Substitutions in a nanobody directed at YybR

The target was the putative bacterial HTH-type transcriptional regulator YybR.

Target sequence: MEQEIKAEASLQGKPDTVSPDTCPVRRTLEILSGKWRSRILYELCQKPSYRFGELKKAIPKITNTMLTSTLRDLEELGIVTREQFNEIPPHVEYSLTDKGRALFPIFVEMAKWGEAYL

Starting nanobody, numbered sequentially like the target: QVQLVESGGGSVQAGGSLRLSCAASGNLSSIRGVGWFRQAPGKEREGVAALNTGDGITYYADSVKGRFTVSLDNAKNTVYLQMNSLKPEDTALYYCAADYLGYLEDFGNERIWAYWGQGTQVTVSA

In silico complex, binder last:
């Protein structure tokens, strides 16, 4: 009996065989998901840096605990950086990293979609 | 949708001045940045100036700093670029742009700008 027919070739695997856990779109959406994460990222996209109190004022319904933990999560993801300025009095500022700023074109396309459909 | 229409381009001798205008219309309520780009023949488009509509902070390319001023007339929804002490190197097609994001330290990154005008030509002769 002759050998079975070879499957059609593909470069990296077919789209319908890609695990959802490895899909870059899904992984990106998970980074952006969460009650406060998108709201905080939106604010961080509006100017170069923020003090904690400025973010709290911009998002009045967020608690200090939730703002702190969400900023820490974004820091651990490499999206946000925290910088302490050793002046008198000292202060801390939060800003986007290069990795965080690489999201800007995605946010622009999301805004265009939202303007058109929402 | 946002529409941007530039005007005020033209020809001028080196050392002269021009003021470009950009009339903005449509839903402007979420716009946080406005700015100007230019493209000289054979070169990539580059950022010239930008203005954060929320706090009024302005940004300039080093090549135009001190000579160009970006401003906004809220009553007319019009962005201006005042160009003084013009040089032949300023010859380019100038574009107005608008953005939903107020982070403008890297305003030369074209990918952050959502809306663009058609451009107005500025020609500076020696």

Nothing here was measured, and every structure and outcome is a computed prediction.

The first variant changed leucine 101 to asparagine and isoleucine 112 to threonine in the binder's CDR3 loop. Neither had assignable contacts, because the starting design had no reliable placement on the target. Against that design, the running best, the variant lost on predicted binding. It too remained unplaced, so no contact explained the difference.

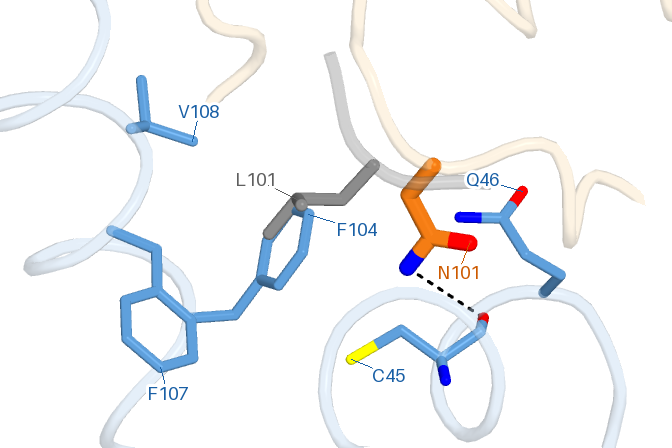
Leucine 101 to asparagine near target Cys45, Phe104 and Phe107, with the old side chain gray, the new one orange and the target's residues blue. Throughout, dashed lines are the polar contacts of just the one model drawn; the discussion ignores those that don't recur across predictions.

Tyrosine 103 to asparagine followed in the same unplaced loop. The computed effect on binding was strongly positive, and this variant became the running best. It settled on the target, with Asn103 making a backbone-to-backbone hydrogen bond to target Cys45 and lying against that residue, Lys47 and Phe104. The smaller side chain probably let the loop fit closely at the end of the helix bearing Cys45.

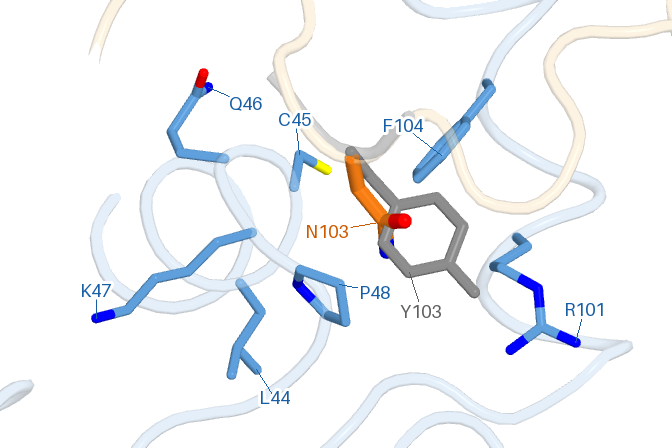
Tyrosine 103 to asparagine, with target Leu44, Cys45, Lys47 and Phe104.

Asparagine 27 to aspartate, in CDR1, was paired with tyrosine 100 to tryptophan, in CDR3. Asn27 had only grazed the target's Glu115, while Tyr100 hydrogen-bonded to it and rested on target Ala111. The pair was predicted to make a far poorer binder than the running best. No dependable pose remained. Either the lost hydroxyl or a new negative charge near the glutamate could have been responsible.

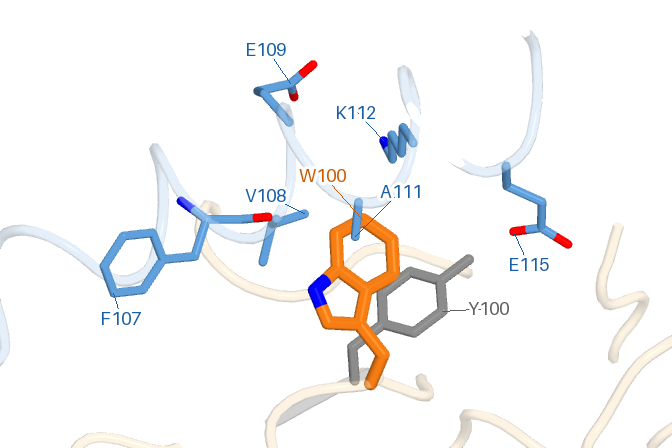
Tyrosine 100 to tryptophan, laid onto the earlier design's pose, with target Ala111 and Glu115.

Tyrosine 100 to arginine altered the same contact with target Ala111 and Glu115 on its own. Predicted binding was greatly diminished. The binder again lost its placement, although arginine can pair with glutamate. A flexible, charged chain apparently could not replace a rigid ring that both covered the helix and positioned a hydrogen-bond donor.

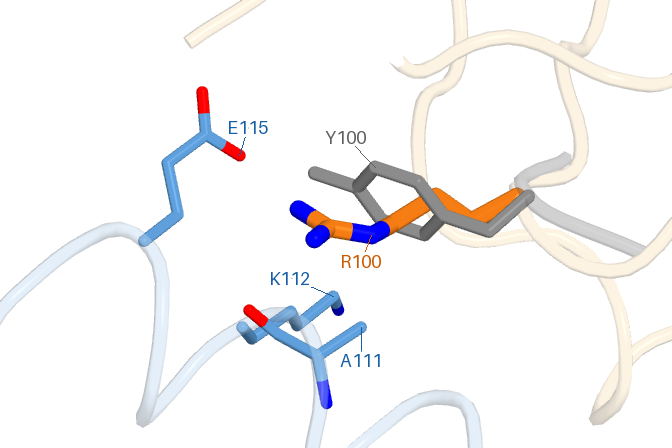
Tyrosine 100 to arginine, laid onto the earlier design's pose, with target Ala111, Lys112 and Glu115.

Glutamate 105 to proline replaced a CDR3 residue that touched the target's Pro48 and formed a salt bridge with its Arg101. This variant was predicted to bind much worse. It had no convincing pose. Besides removing the charge, proline restricts the backbone and lacks an amide hydrogen, which may have distorted the loop.

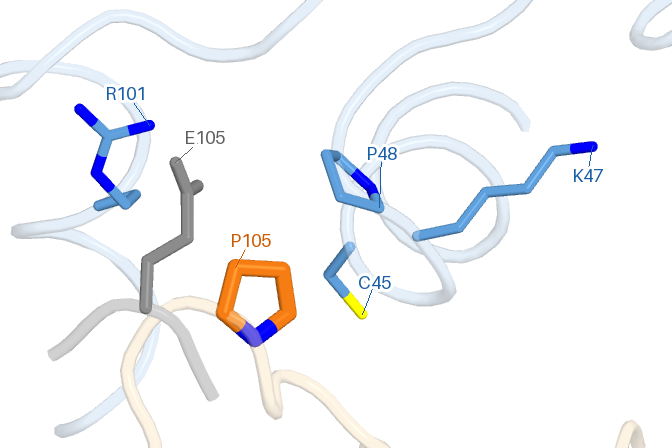
Glutamate 105 to proline, with target Pro48 and Arg101.

Valine 34 to methionine, in CDR1, came with isoleucine 57 to lysine, in CDR2. Neither original residue touched the target consistently. With both substitutions included, the binder was expected to underperform the running best. The new residues made no lasting contact either, leaving the loss unexplained.

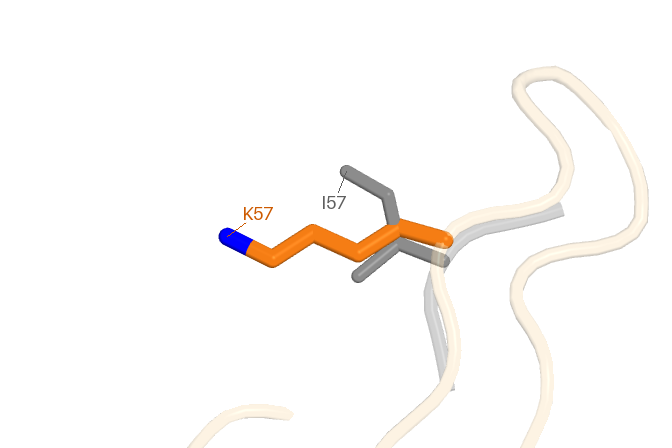
Isoleucine 57 to lysine, with no target residue close enough to be drawn.

Tyrosine 100 to threonine and glutamate 105 to methionine altered the residues that met target Ala111 and Glu115, and Pro48 and Arg101, respectively. Against the running best, the variant lost on modelled binding by a wide margin. It could not be placed reliably. Threonine keeps a hydroxyl but may have been too short to reach the glutamate, although the methionine could also have contributed.

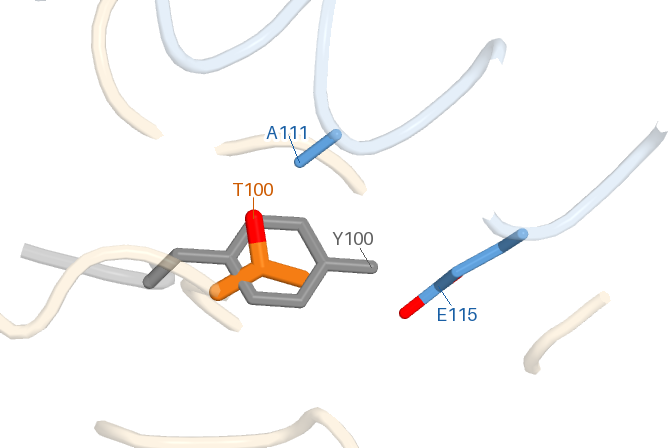
Tyrosine 100 to threonine, with target Ala111 and Glu115.

Leucine 101 to phenylalanine was combined with glutamate 105 to leucine. Leu101 had lain against the target's Phe104 and Phe107, and Glu105 against its Pro48 and Arg101. The computed outcome was positive for binding, and the pair entered the running best. Phe101 extended its packing to target Cys45 and Val108, while Leu105 touched both former partners without the salt bridge. The binder's Asn103 gained a hydrogen bond to the target's Leu44 backbone, its Asp106 packed against target Arg101, and its Gln1 lost a backbone hydrogen bond to target Glu115. Fuller coverage of a hydrophobic patch was a plausible cause, though neither substitution was tested alone.

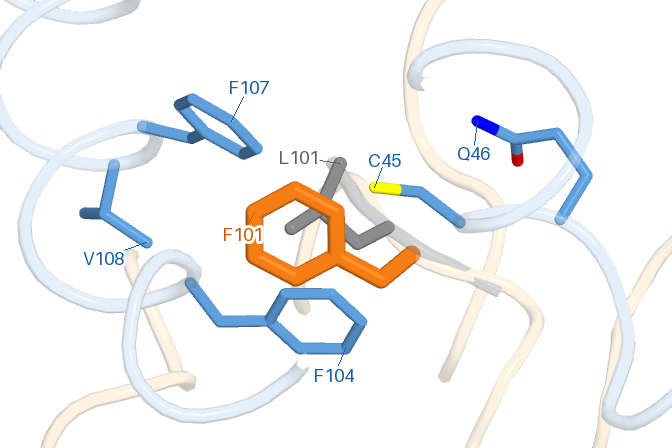
Leucine 101 to phenylalanine, with target Cys45, Phe104, Phe107 and Val108.

Tyrosine 100 to lysine and tyrosine 115 to isoleucine replaced two CDR3 residues that both hydrogen-bonded to the target's Glu115. The result was expected to be a much poorer binder than the running best. Lys100 formed a salt bridge with that glutamate but no longer covered target Ala111, and Ile115 made no stable contact. The binder's Phe101 also lost target Phe104, and its Gly102 lost a backbone bond to target Cys45. One ion pair apparently could not make up for two tyrosines.

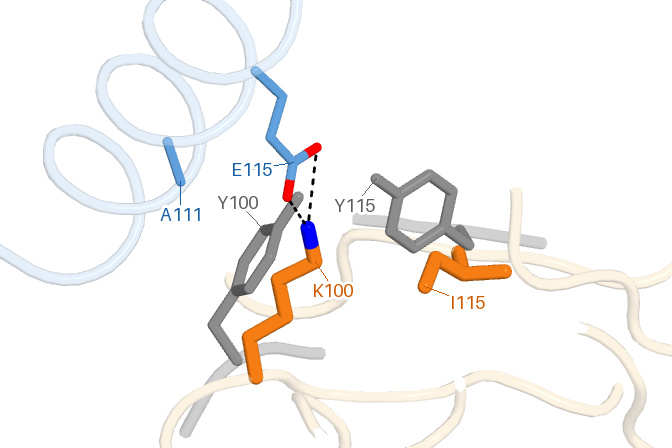
Tyrosine 100 to lysine and tyrosine 115 to isoleucine, with target Ala111 and Glu115.

Glycine 102 to asparagine added a side chain where the CDR3 backbone hydrogen-bonded to that of target Cys45. Modelled binding fell sharply. No trustworthy pose survived, suggesting that this close approach needed glycine's small size or its conformational freedom.

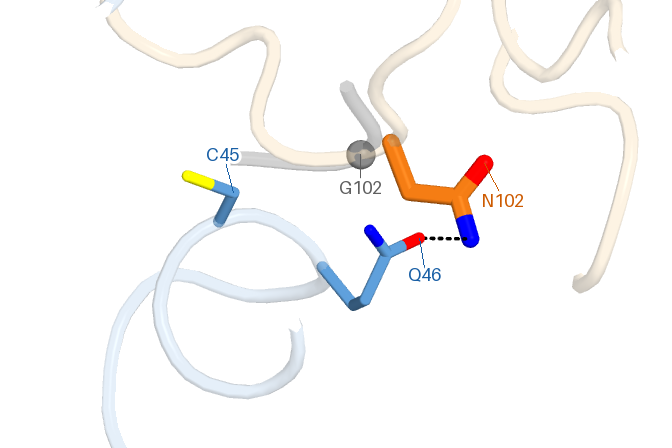
Glycine 102 to asparagine, with target Cys45 and Gln46.

Phenylalanine 101 to leucine came with leucine 105 to methionine. The ring had touched target Cys45, Phe104, Phe107 and Val108, and Leu105 had touched target Pro48 and Arg101. This variant was predicted to bind worse. Leu101 retained only target Phe104, Met105 retained only target Arg101, and the binder's Asn103 lost its bond to target Leu44. Thinner packing at both positions was the likely cost.

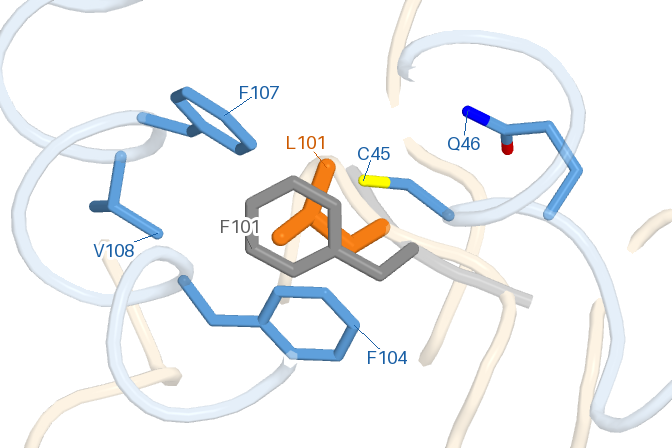
Phenylalanine 101 to leucine, with target Cys45, Phe104, Phe107 and Val108.

Phenylalanine 101 to asparagine and aspartate 106 to glycine replaced the ring on that hydrophobic patch and a salt-bridge partner of target Arg101. Carrying both, the binder was predicted to fall far short of the running best. Asn101 touched only target Phe104, and Gly106 had no persistent partner, although the binder's Arg32 gained a hydrogen bond to target Gln46. The lost packing and lost ion pair may both have mattered.

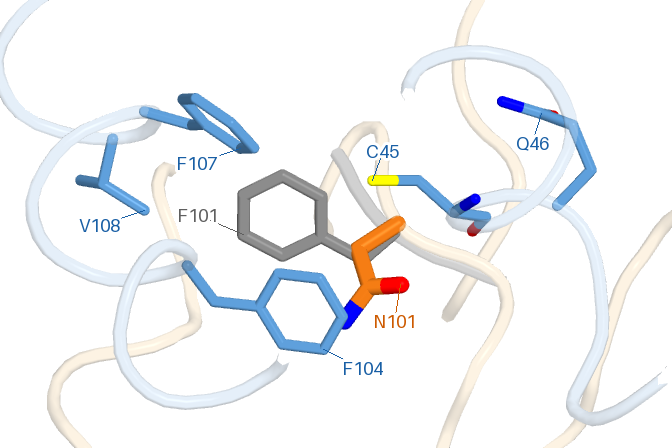
Phenylalanine 101 to asparagine, with target Cys45, Phe104, Phe107 and Val108.

Tyrosine 100 to phenylalanine removed the hydroxyl bonded to target Glu115, while leucine 105 to tyrosine enlarged the residue beside target Pro48 and Arg101. Against the running best, the variant lost heavily on predicted binding. Phe100 still packed on target Ala111 and Glu115, without the hydrogen bond. Tyr105 bonded to target Arg101 but left Pro48, while the binder's Asp106 lost that arginine and its Phe101 lost target Phe104. The missing hydroxyl or displacement of the aspartate could have accounted for the result.

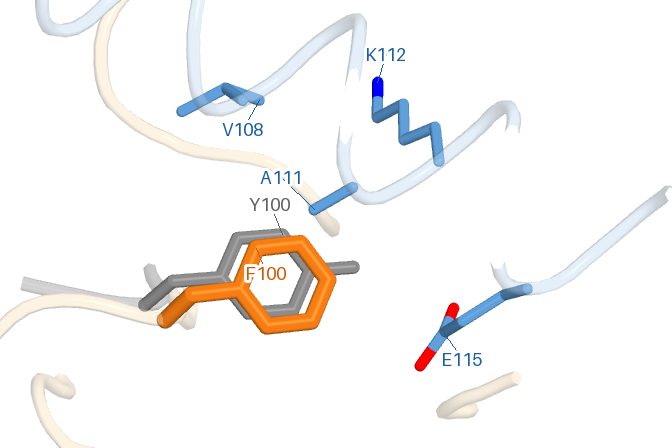
Tyrosine 100 to phenylalanine, with target Ala111 and Glu115.

Phenylalanine 101 to leucine and asparagine 103 to tyrosine restored two starting residues. Phe101 had covered the hydrophobic patch, and Asn103 had bonded to the target's backbone at Leu44 and Cys45. The computed outcome was strongly negative for binding. Leu101 touched only target Phe104. Tyr103 kept the Cys45 bond, lost the Leu44 bond, and reached target Pro48 and Arg101, hydrogen-bonding to the latter. The binder's Asp106 lost its salt bridge, and its Tyr100 lost the bond to target Glu115, which its Asn27 now engaged. The larger ring may have shifted the loop.

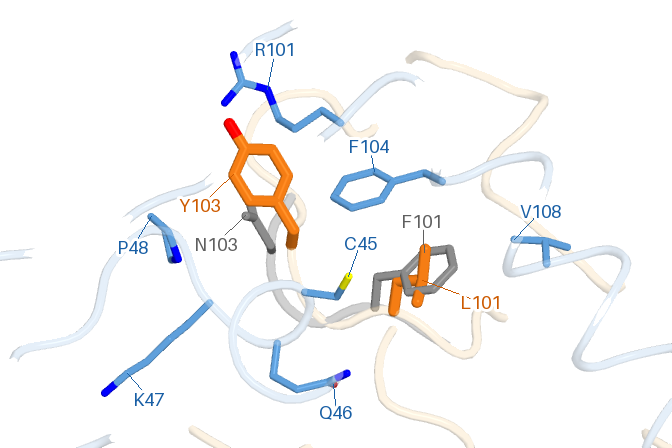
Asparagine 103 to tyrosine and phenylalanine 101 to leucine, with target Cys45, Pro48, Arg101 and Phe104.

Phenylalanine 101 to leucine was then paired with asparagine 103 to tryptophan, altering the same packing and backbone bonds. This was modelled as a far weaker binder than the running best. Trp103 lay against target Cys45, Arg101 and Phe104 but made neither of the asparagine's hydrogen bonds. Leu101 touched target Phe104 and bonded through its backbone to target Gln46, and the binder's Asn27 and Arg32 bonded to target Glu115 and Tyr42, respectively. Its Tyr100 hydrogen bond and Asp106 salt bridge again disappeared, consistent with crowding at position 103.

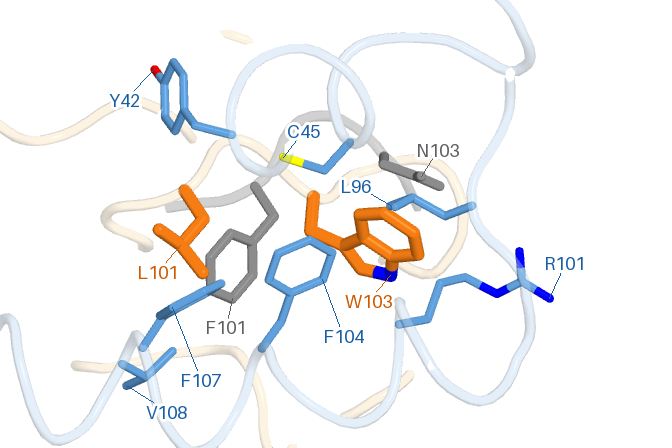
Asparagine 103 to tryptophan and phenylalanine 101 to leucine, with target Cys45, Arg101 and Phe104.

Phenylalanine 101 to tryptophan and asparagine 103 to tyrosine enlarged both the residue on the patch and the one bonded to target Leu44 and Cys45. Predicted binding was much diminished. Trp101 packed broadly, on target Tyr42, Phe104, Phe107 and Val108, and Tyr103 again bonded to target Cys45 and Arg101. The binder's Asp106 lost that arginine, and its Asn52 lost a bond to the target's Gln46 backbone. Every aromatic reintroduced at position 103 had thus coincided with loss of the salt bridge, suggesting competition for space.

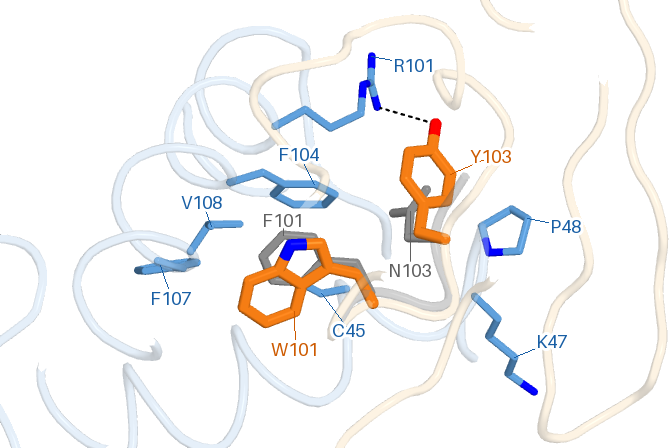
Asparagine 103 to tyrosine and phenylalanine 101 to tryptophan, with target Cys45, Arg101, Phe104 and Phe107.

Aspartate 99 to serine was combined with isoleucine 112 to asparagine, both in CDR3. Asp99 had no regular target contact, while Ile112 rested on the target's Phe104 and Pro105. This variant was predicted to bind better, and it became the running best. Ser99 still had no steady partner, and Asn112 kept only target Phe104, so the contacts did not explain the gain.

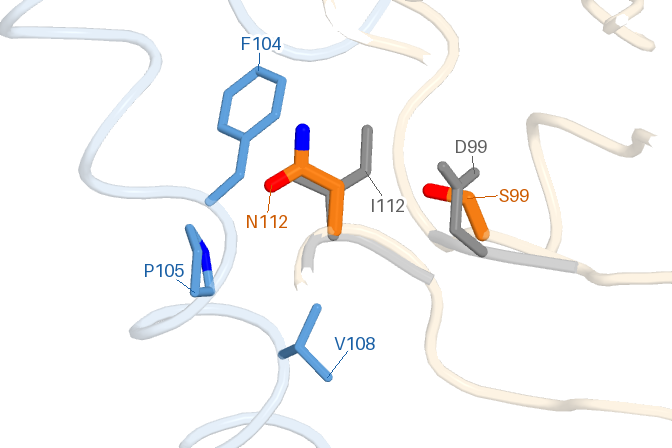
Isoleucine 112 to asparagine and aspartate 99 to serine, with target Phe104, Pro105 and Val108.

That variant was the best overall, with a confidently modelled interface and predicted binding far better than at the start. It carried the substituted residues Ser99, Phe101, Asn103, Leu105 and Asn112.

Final sequence: QVQLVESGGGSVQAGGSLRLSCAASGNLSSIRGVGWFRQAPGKEREGVAALNTGDGITYYADSVKGRFTVSLDNAKNTVYLQMNSLKPEDTALYYCAASYFGNLLDFGNERNWAYWGQGTQVTVSA

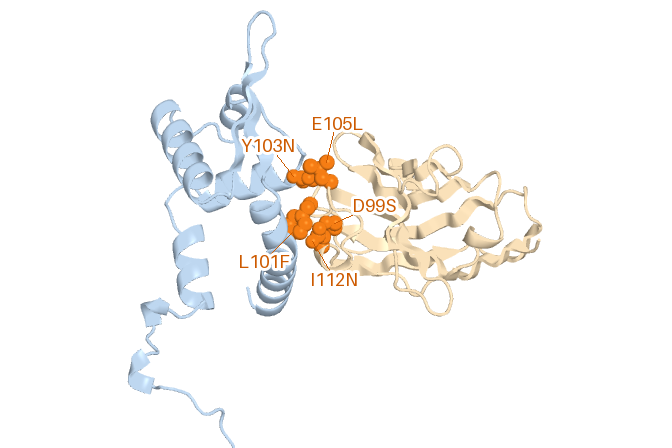
The final complex, with the target pale blue, the binder pale orange and side chains that differ from the start as orange spheres.

The predictions favored a binder whose CDR3 carried the interface, with tyrosine at 100 to cover target Ala111 and bond to Glu115, and phenylalanine at 101 to span target Cys45, Phe104, Phe107 and Val108. They favored glycine at 102 and a compact asparagine at 103 for hydrogen bonding around target Leu44, Cys45 and Gln46. Leucine at 105 lay against target Pro48 and Arg101, with aspartate at 106 supplying the salt bridge. The binder's Asn52, Arg111, Asn112 and Tyr115 added contacts with target Gln46, Pro105, Phe104 and Glu115, respectively.

On the evidence of single substitutions, the predictions disfavored arginine at binder position 100, asparagine at 102, tyrosine at 103 and proline at 105. Paired substitutions also argued, less directly, against other replacements of Tyr100, smaller residues at 101, tryptophan at 103 and removal of the aspartate at 106.